A tyrosine on a short helix lay at the heart of this site, with a glutamine one turn away. The target was the DNA-binding domain of a methylated-DNA-[protein]-cysteine S-methyltransferase from a SAR202 cluster bacterium, and the binder was a nanobody. Every structure and binding outcome here was computed, not measured.

Target: MINCANKLPNTFEKIYAVVSSIPLGLVMTYSQVALYSGVTNPRLVGNALFKLNENNRNIPWQRVVNSRGRISDRSQEQMKNQKNLLESEGVCFDENDRIDLDIYGV

Starting nanobody, numbered sequentially: QVQLQESGGGLVQAGGSLRLSCAASGYTGSINTNGWYRQAPGKEREFVAAINRRGVTLYADSVKGRFTISRDNAKNTVYLQMNSLKPEDTAVYYCAADTLGRGGTFYWGQGTQVTVSS

Predicted complex (target, then binder):
Amino acid sequence: MINCANKLPNTFEKIYAVVSSIPLGLVMTYSQVALYSGVTNPRLVGNALFKLNENNRNIPWQRVVNSRGRISDRSQEQMKNQKNLLESEGVCFDENDRIDLDIYGV
Amino acid sequence: QVQLQESGGGLVQAGGSLRLSCAASGYTGSINTNGWYRQAPGKEREFVAAINRRGVTLYADSVKGRFTISRDNAKNTVYLQMNSLKPEDTAVYYCAADTLGRGGTFYWGQGTQVTVSS
């Protein structure tokens, strides 16, 4: 009966739908994803994206950055991976590892 | 920080129209995306519409074709034009905004009641 876990919170499914809608070459902030998802706590966005490893969902998680246009702190390997993915999509980072959200933000 | 204040709510007959306004004050230059949510008694707050700095809009399926979100950047005001109103649209309507920069966060207005009578 434990596998009733496919009743993931409606909130997570809303978050995944919003993140999946982010166009290639653009990014959203965690709070922007929360707003479009109808959630009130941006931390839930981070939680939902963390759960992607368990869900094997092919969601463009790399397109979510913090409100300063930076990749959130995590392992150096994960941060480098996210940066590489974004750069391959045409997103440029400045000398302070910031993304210009006026250019690349949705 | 940002403060949001809704206005324009009230009682309206089914099939009628209403226009909500959301005035922003404070550090309004940091606002990234504006939105409207609603909460009916005994239900969770649900998304209605959003508009970003580039004018890109998103609507909940239940309001598509009936509601229109717009923004007047010069007035720091976001509007929700609600047409073809139904009793199911009865709720407290909240405007919301997210912000960019250090401490970027999510702000809510205090809400305005919309009541649609049959």

That tyrosine, Y36, met the nanobody's T33, F47, A50 and L58. CDR2 reached the target's C-terminal end, while CDR3 lay along S31, Q32 and S67. Each mutant was compared with the parent sequence, meaning the best design up to that point.

## Mutant 1

We begin with L58->I in CDR2, plus L100->V and G101->Q in CDR3. L58 had rested on the target's Y36 and L100 on its L101, while G101 hydrogen-bonded to S67. Predicted affinity was far lower than the parent's. No reliable pose emerged, and the three changes could not be separated.

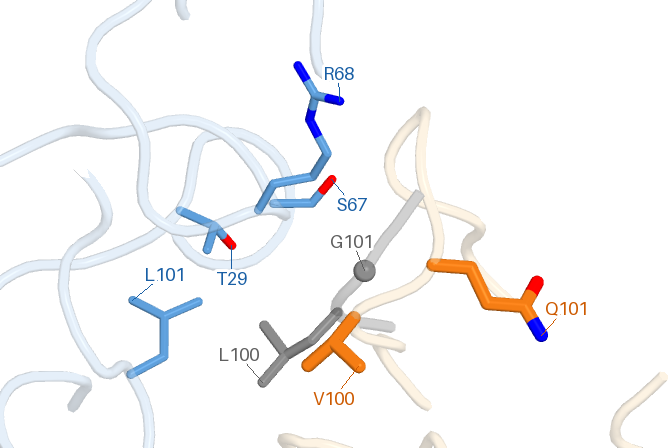
G101->Q and L100->V near target T29, S67, R68 and L101, with old side chains gray, new ones orange and target residues blue. In every panel, a dashed line is a polar contact in that particular model; the text goes by what most predictions agree on, which may be fewer bonds.

## Mutant 2

D98->W replaced a CDR3 aspartate that hydrogen-bonded to the target's T29, S31 and Q32 backbone. Modelled binding was much weaker, with no settled pose. A bulky indole probably could neither fit this polar spot nor accept those bonds.

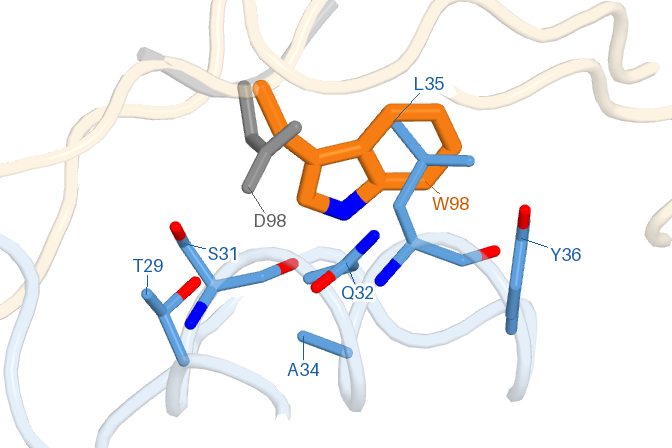
D98->W, laid onto the earlier pose, near target T29, S31 and Q32.

## Mutant 3

G35->Y added a ring in CDR1, where glycine had only grazed the target's L35. This mutant was expected to bind far less avidly. Its placement was uncertain, perhaps because the target helix left no room for tyrosine.

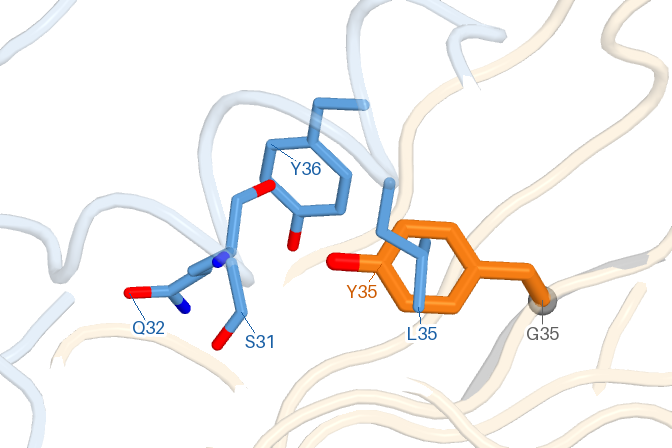
G35->Y, laid onto the earlier pose, near target Q32, L35 and Y36.

## Mutant 4

Next came N32->D in CDR1, L58->Y in CDR2 and T99->Q in CDR3. N32 had hydrogen-bonded to the target's Q32, L58 lay on Y36, and T99 brushed S31 and S67. Predicted binding fell sharply, leaving no trustworthy complex to explain why.

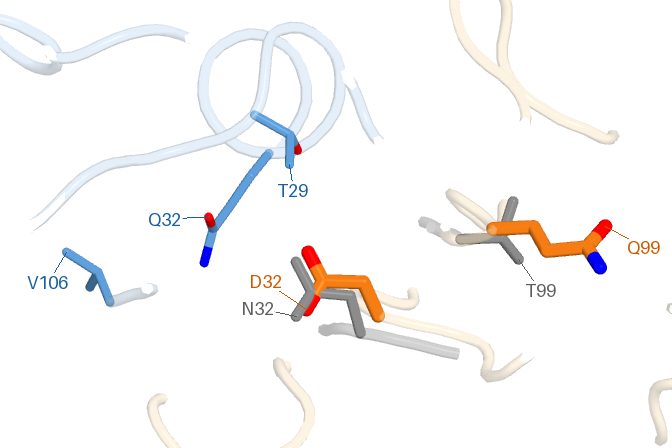
N32->D and T99->Q near target T29, Q32 and V106.

## Mutant 5

N52->S shortened a CDR2 residue that leaned on the target's V106. Computed affinity was higher, and this became the parent sequence. Serine kept V106 and added packing and hydrogen bonds with Y36, while the nanobody's V56 also reached V106. The smaller side chain likely let the loop sit closer.

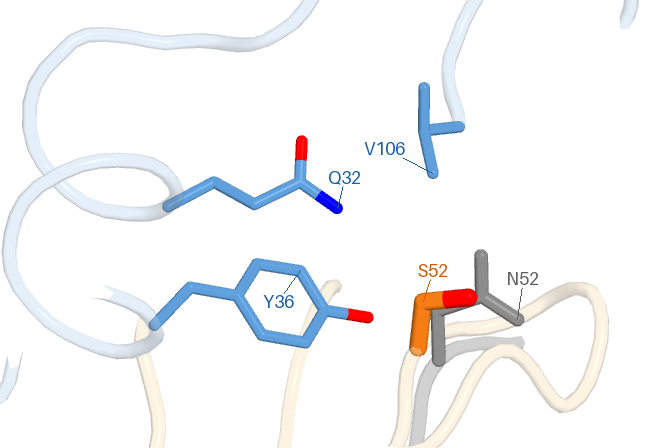
N52->S near target Q32, Y36 and V106.

## Mutant 6

S52->T and R54->V in CDR2 accompanied F106->Y in CDR3. S52 had engaged the target's Y36 and V106, R54 bonded to the I103 and G105 backbone, and F106 covered A34, L35, T40 and P42. Binding was modelled as much weaker, without a dependable pose. Valine could not make arginine's side-chain bonds, though any of the changes might have been responsible.

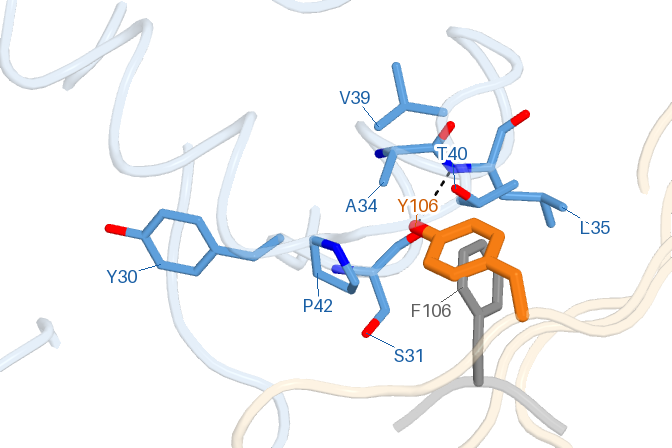
F106->Y near target A34, L35, T40 and P42.

## Mutant 7

T33->S in CDR1 was paired with G101->E in CDR3. T33 had bonded to the target's Q32 and pressed against L35 and Y36, while G101's backbone held S67. The mutant was predicted to bind more avidly, and both changes were kept. S33 retained the Q32 bond but shed the packing, and E101 still bonded to S67. Glutamate may have suited the target's nearby arginines, but neither change was tested alone.

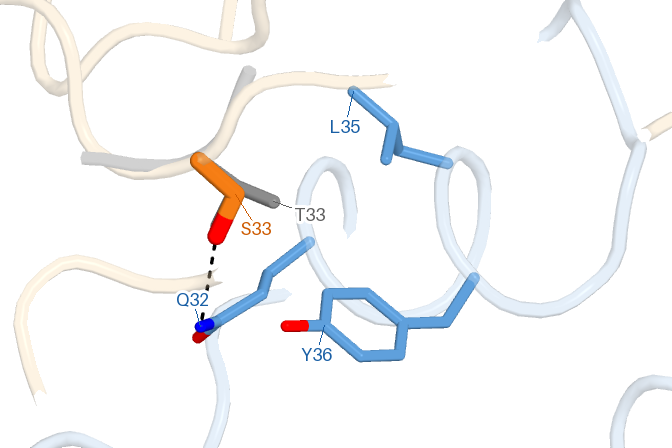
T33->S near target Q32, L35 and Y36.

## Mutant 8

N32->G and L100->Y altered the residues that bonded to the target's Q32 and packed against its L101, respectively. Expected binding was far weaker. Y100 still met L101, but G32 merely skimmed Q32 and V106. The missing hydrogen bond plausibly contributed.

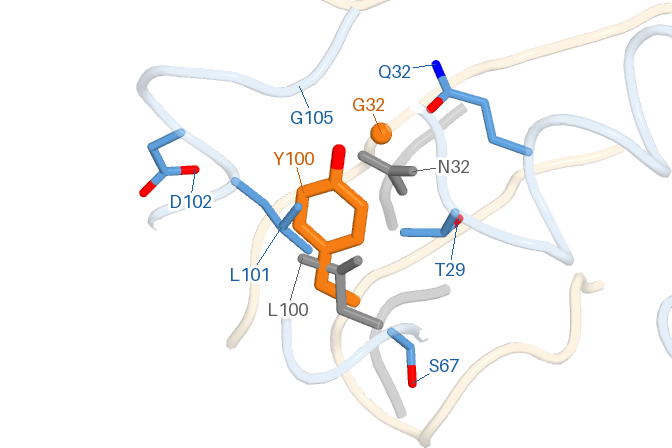
L100->Y and N32->G near target Q32, S67 and L101.

## Mutant 9

S52->N and V56->I enlarged two CDR2 residues, each touching the target's V106 and bonding through its backbone to Y36. Predicted affinity was much lower, and no convincing pose formed. Restoring asparagine presumably undid the earlier gain, but the starting design had docked with it, so isoleucine or the combination may also have mattered.

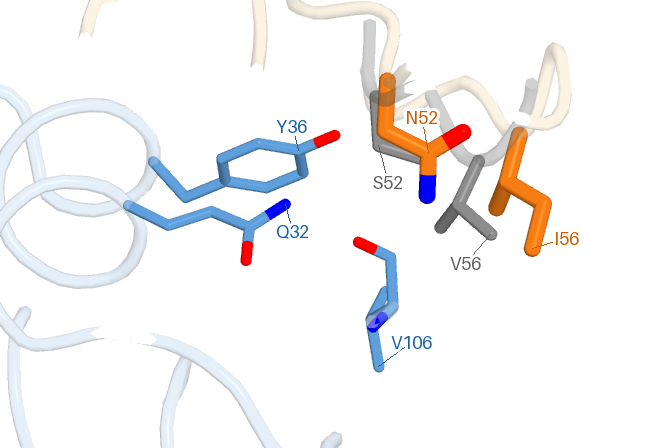
S52->N and V56->I near target Q32, Y36 and V106.

## Mutant 10

R102->G, T105->E and F106->L all fell in CDR3. R102 had sat near the target's like-charged R68, T105 had no lasting contact, and F106 lay on S31, A34, L35 and T40. Modelled binding was stronger, making this the parent sequence.

G102's backbone bonded to the target's S67, E105 grazed S31, and L106 kept S31, L35 and T40. The framework's Y37 gained a bond to the target's G38 backbone, and D98 regained one to T29. Relief of charge repulsion was a plausible reason, although the changes shared the credit.

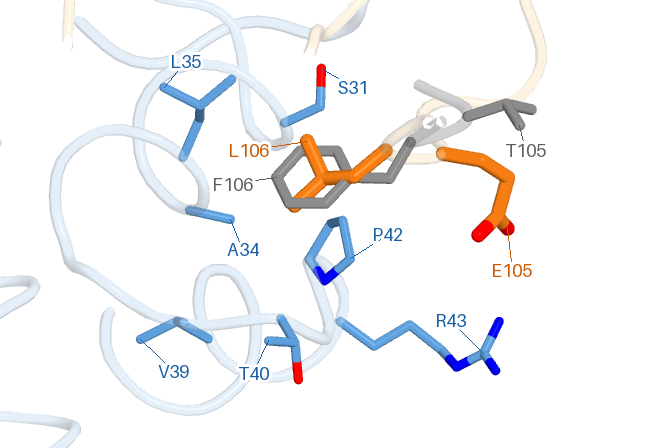
F106->L and T105->E near target S31, L35, T40 and R43.

## Mutant 11

N32->D now came alone, at the asparagine bonded to the target's Q32. This mutant was expected to bind less avidly. Aspartate hardly touched Q32, and the nanobody's Y37 and D98 lost their bonds to G38 and T29. The neutral amide probably mattered because it can donate a hydrogen bond, which a carboxylate cannot.

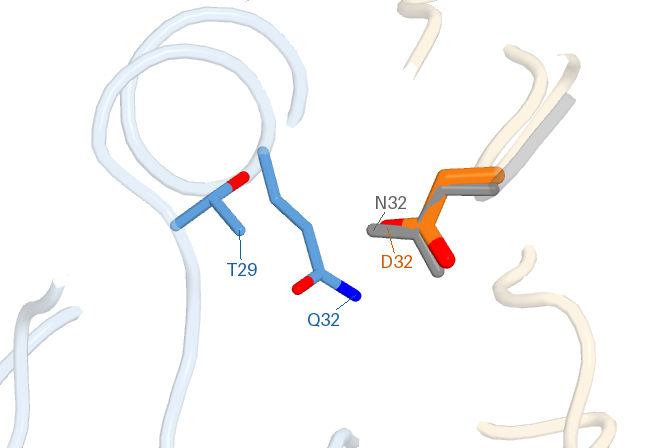
N32->D near target T29 and Q32.

## Mutant 12

I51->W and R54->E both lay in CDR2. I51 had scarcely reached the target's Y36, whereas R54 rested on L26 and bonded to the I103 and G105 backbone. Computed binding dropped steeply. W51 remained peripheral, and E54 only packed against V106. Glutamate had nothing to donate to backbone carbonyls, a likely cost, though tryptophan may also have disturbed the loop.

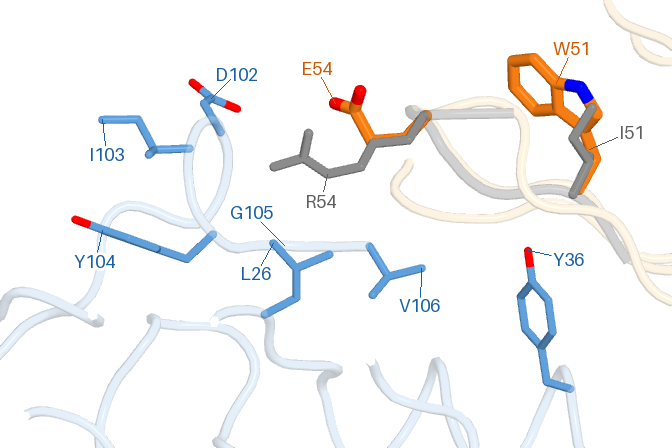
R54->E and I51->W near target L26, Y36, I103, G105 and V106.

## Mutant 13

E105->P replaced a CDR3 glutamate that just brushed the target's S31. Predicted affinity was lower. Proline made no stable contact, while the nanobody's D98 lost T29 and its L100 lost L101. The rigid ring may have reshaped the loop.

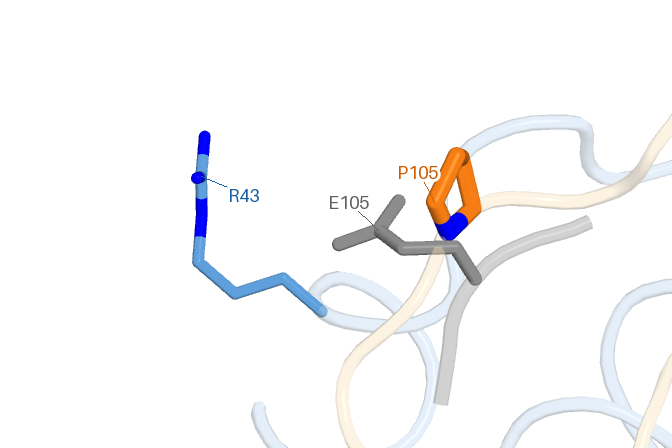
E105->P near target R43.

## Mutant 14

S33->T and R53->K altered the serine bonded to the target's Q32 and the CDR2 arginine salt-bridged to its D102. Binding was modelled as weaker. Both interactions survived, and T33 added packing on Q32, L35 and Y36. Yet the nanobody's N32 and Y37 lost their bonds to Q32 and G38. The extra methyl may have shifted the fit, although lysine could also have contributed.

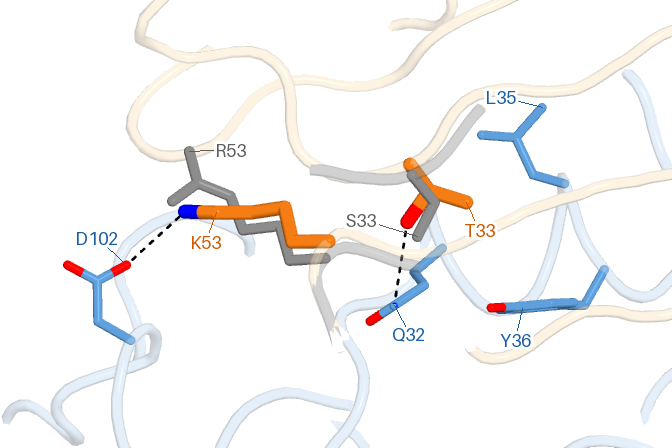
S33->T and R53->K near target Q32, L35, Y36 and D102.

## Mutant 15

S33->I put a hydrocarbon where serine had bonded to the target's Q32. The mutant was predicted to bind far less avidly. Isoleucine found no steady partner, and the nanobody's N32 and Y37 lost Q32 and G38. This position seemed to need a small hydroxyl-bearing residue.

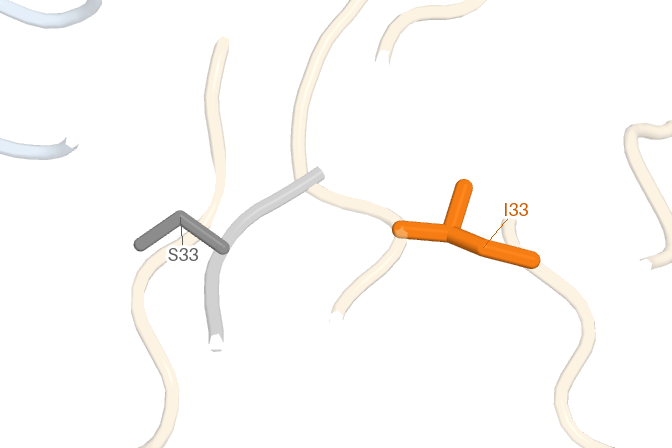
S33->I, with the old binder laid onto the new pose and no target residue close enough to draw.

## Mutant 16

S52->I was combined with E101->R. S52 had bonded to the target's Y36 and V106 backbone, while E101 held S67, lay against R68 and salt-bridged R98. Expected binding was much weaker. I52 packed on Y36 and V106 without hydrogen bonds, and R101 kept only its backbone link to S67. Lost polar bonds and a positive charge near arginines could both have hurt.

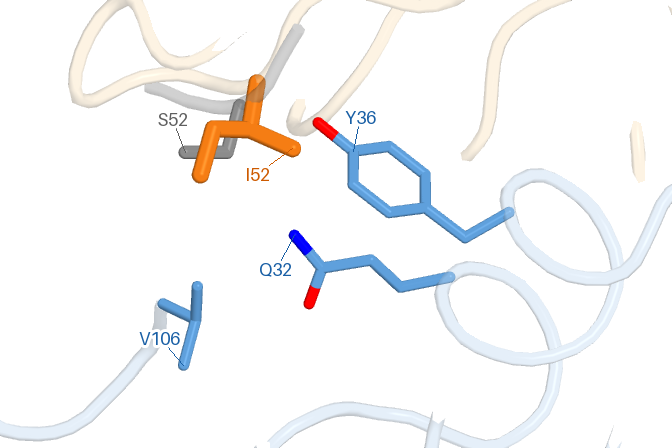
S52->I near target Q32, Y36 and V106.

## What the target wanted

The best design was mutant 10, carrying T33->S, N52->S, G101->E, R102->G, T105->E and F106->L. Its interface was confidently modelled, and its predicted binding far exceeded that of the start.

Final nanobody: QVQLQESGGGLVQAGGSLRLSCAASGYTGSINSNGWYRQAPGKEREFVAAISRRGVTLYADSVKGRFTISRDNAKNTVYLQMNSLKPEDTAVYYCAADTLEGGGELYWGQGTQVTVSS

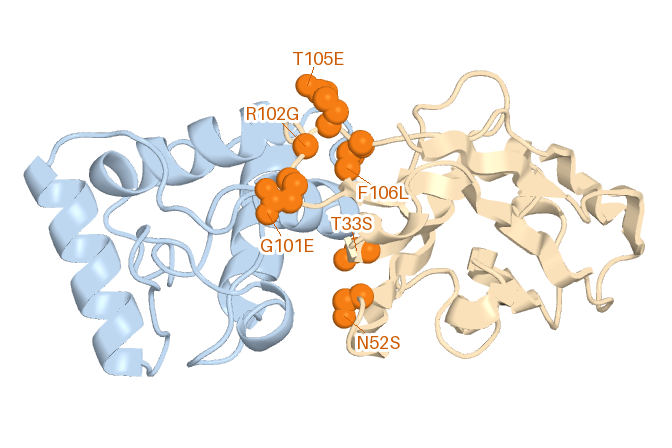
The final complex, with the target pale blue, the nanobody pale orange and changed side chains as orange spheres.

The predictions favored compact polar residues against the target's helix: N32 and S33 for Q32, D98 for T29 and S31, and S52 between Y36 and V106. Around them, the nanobody's F47, A50 and L58 covered Y36, L106 met L35 and T40, L100 met L101, and Y37 bonded to the backbone.

They also favored matched charges, with the nanobody's R53 and R54 facing the target's D102 and nearby backbone, and E101 and G102 beside its R68 and R98. They disfavored bulk at nanobody positions 33, 35, 52 and 98, aspartate at 32 and proline at 105. Less certainly, since these changes came in combinations, they argued against losing R54 or placing positive charge at 101 or 102.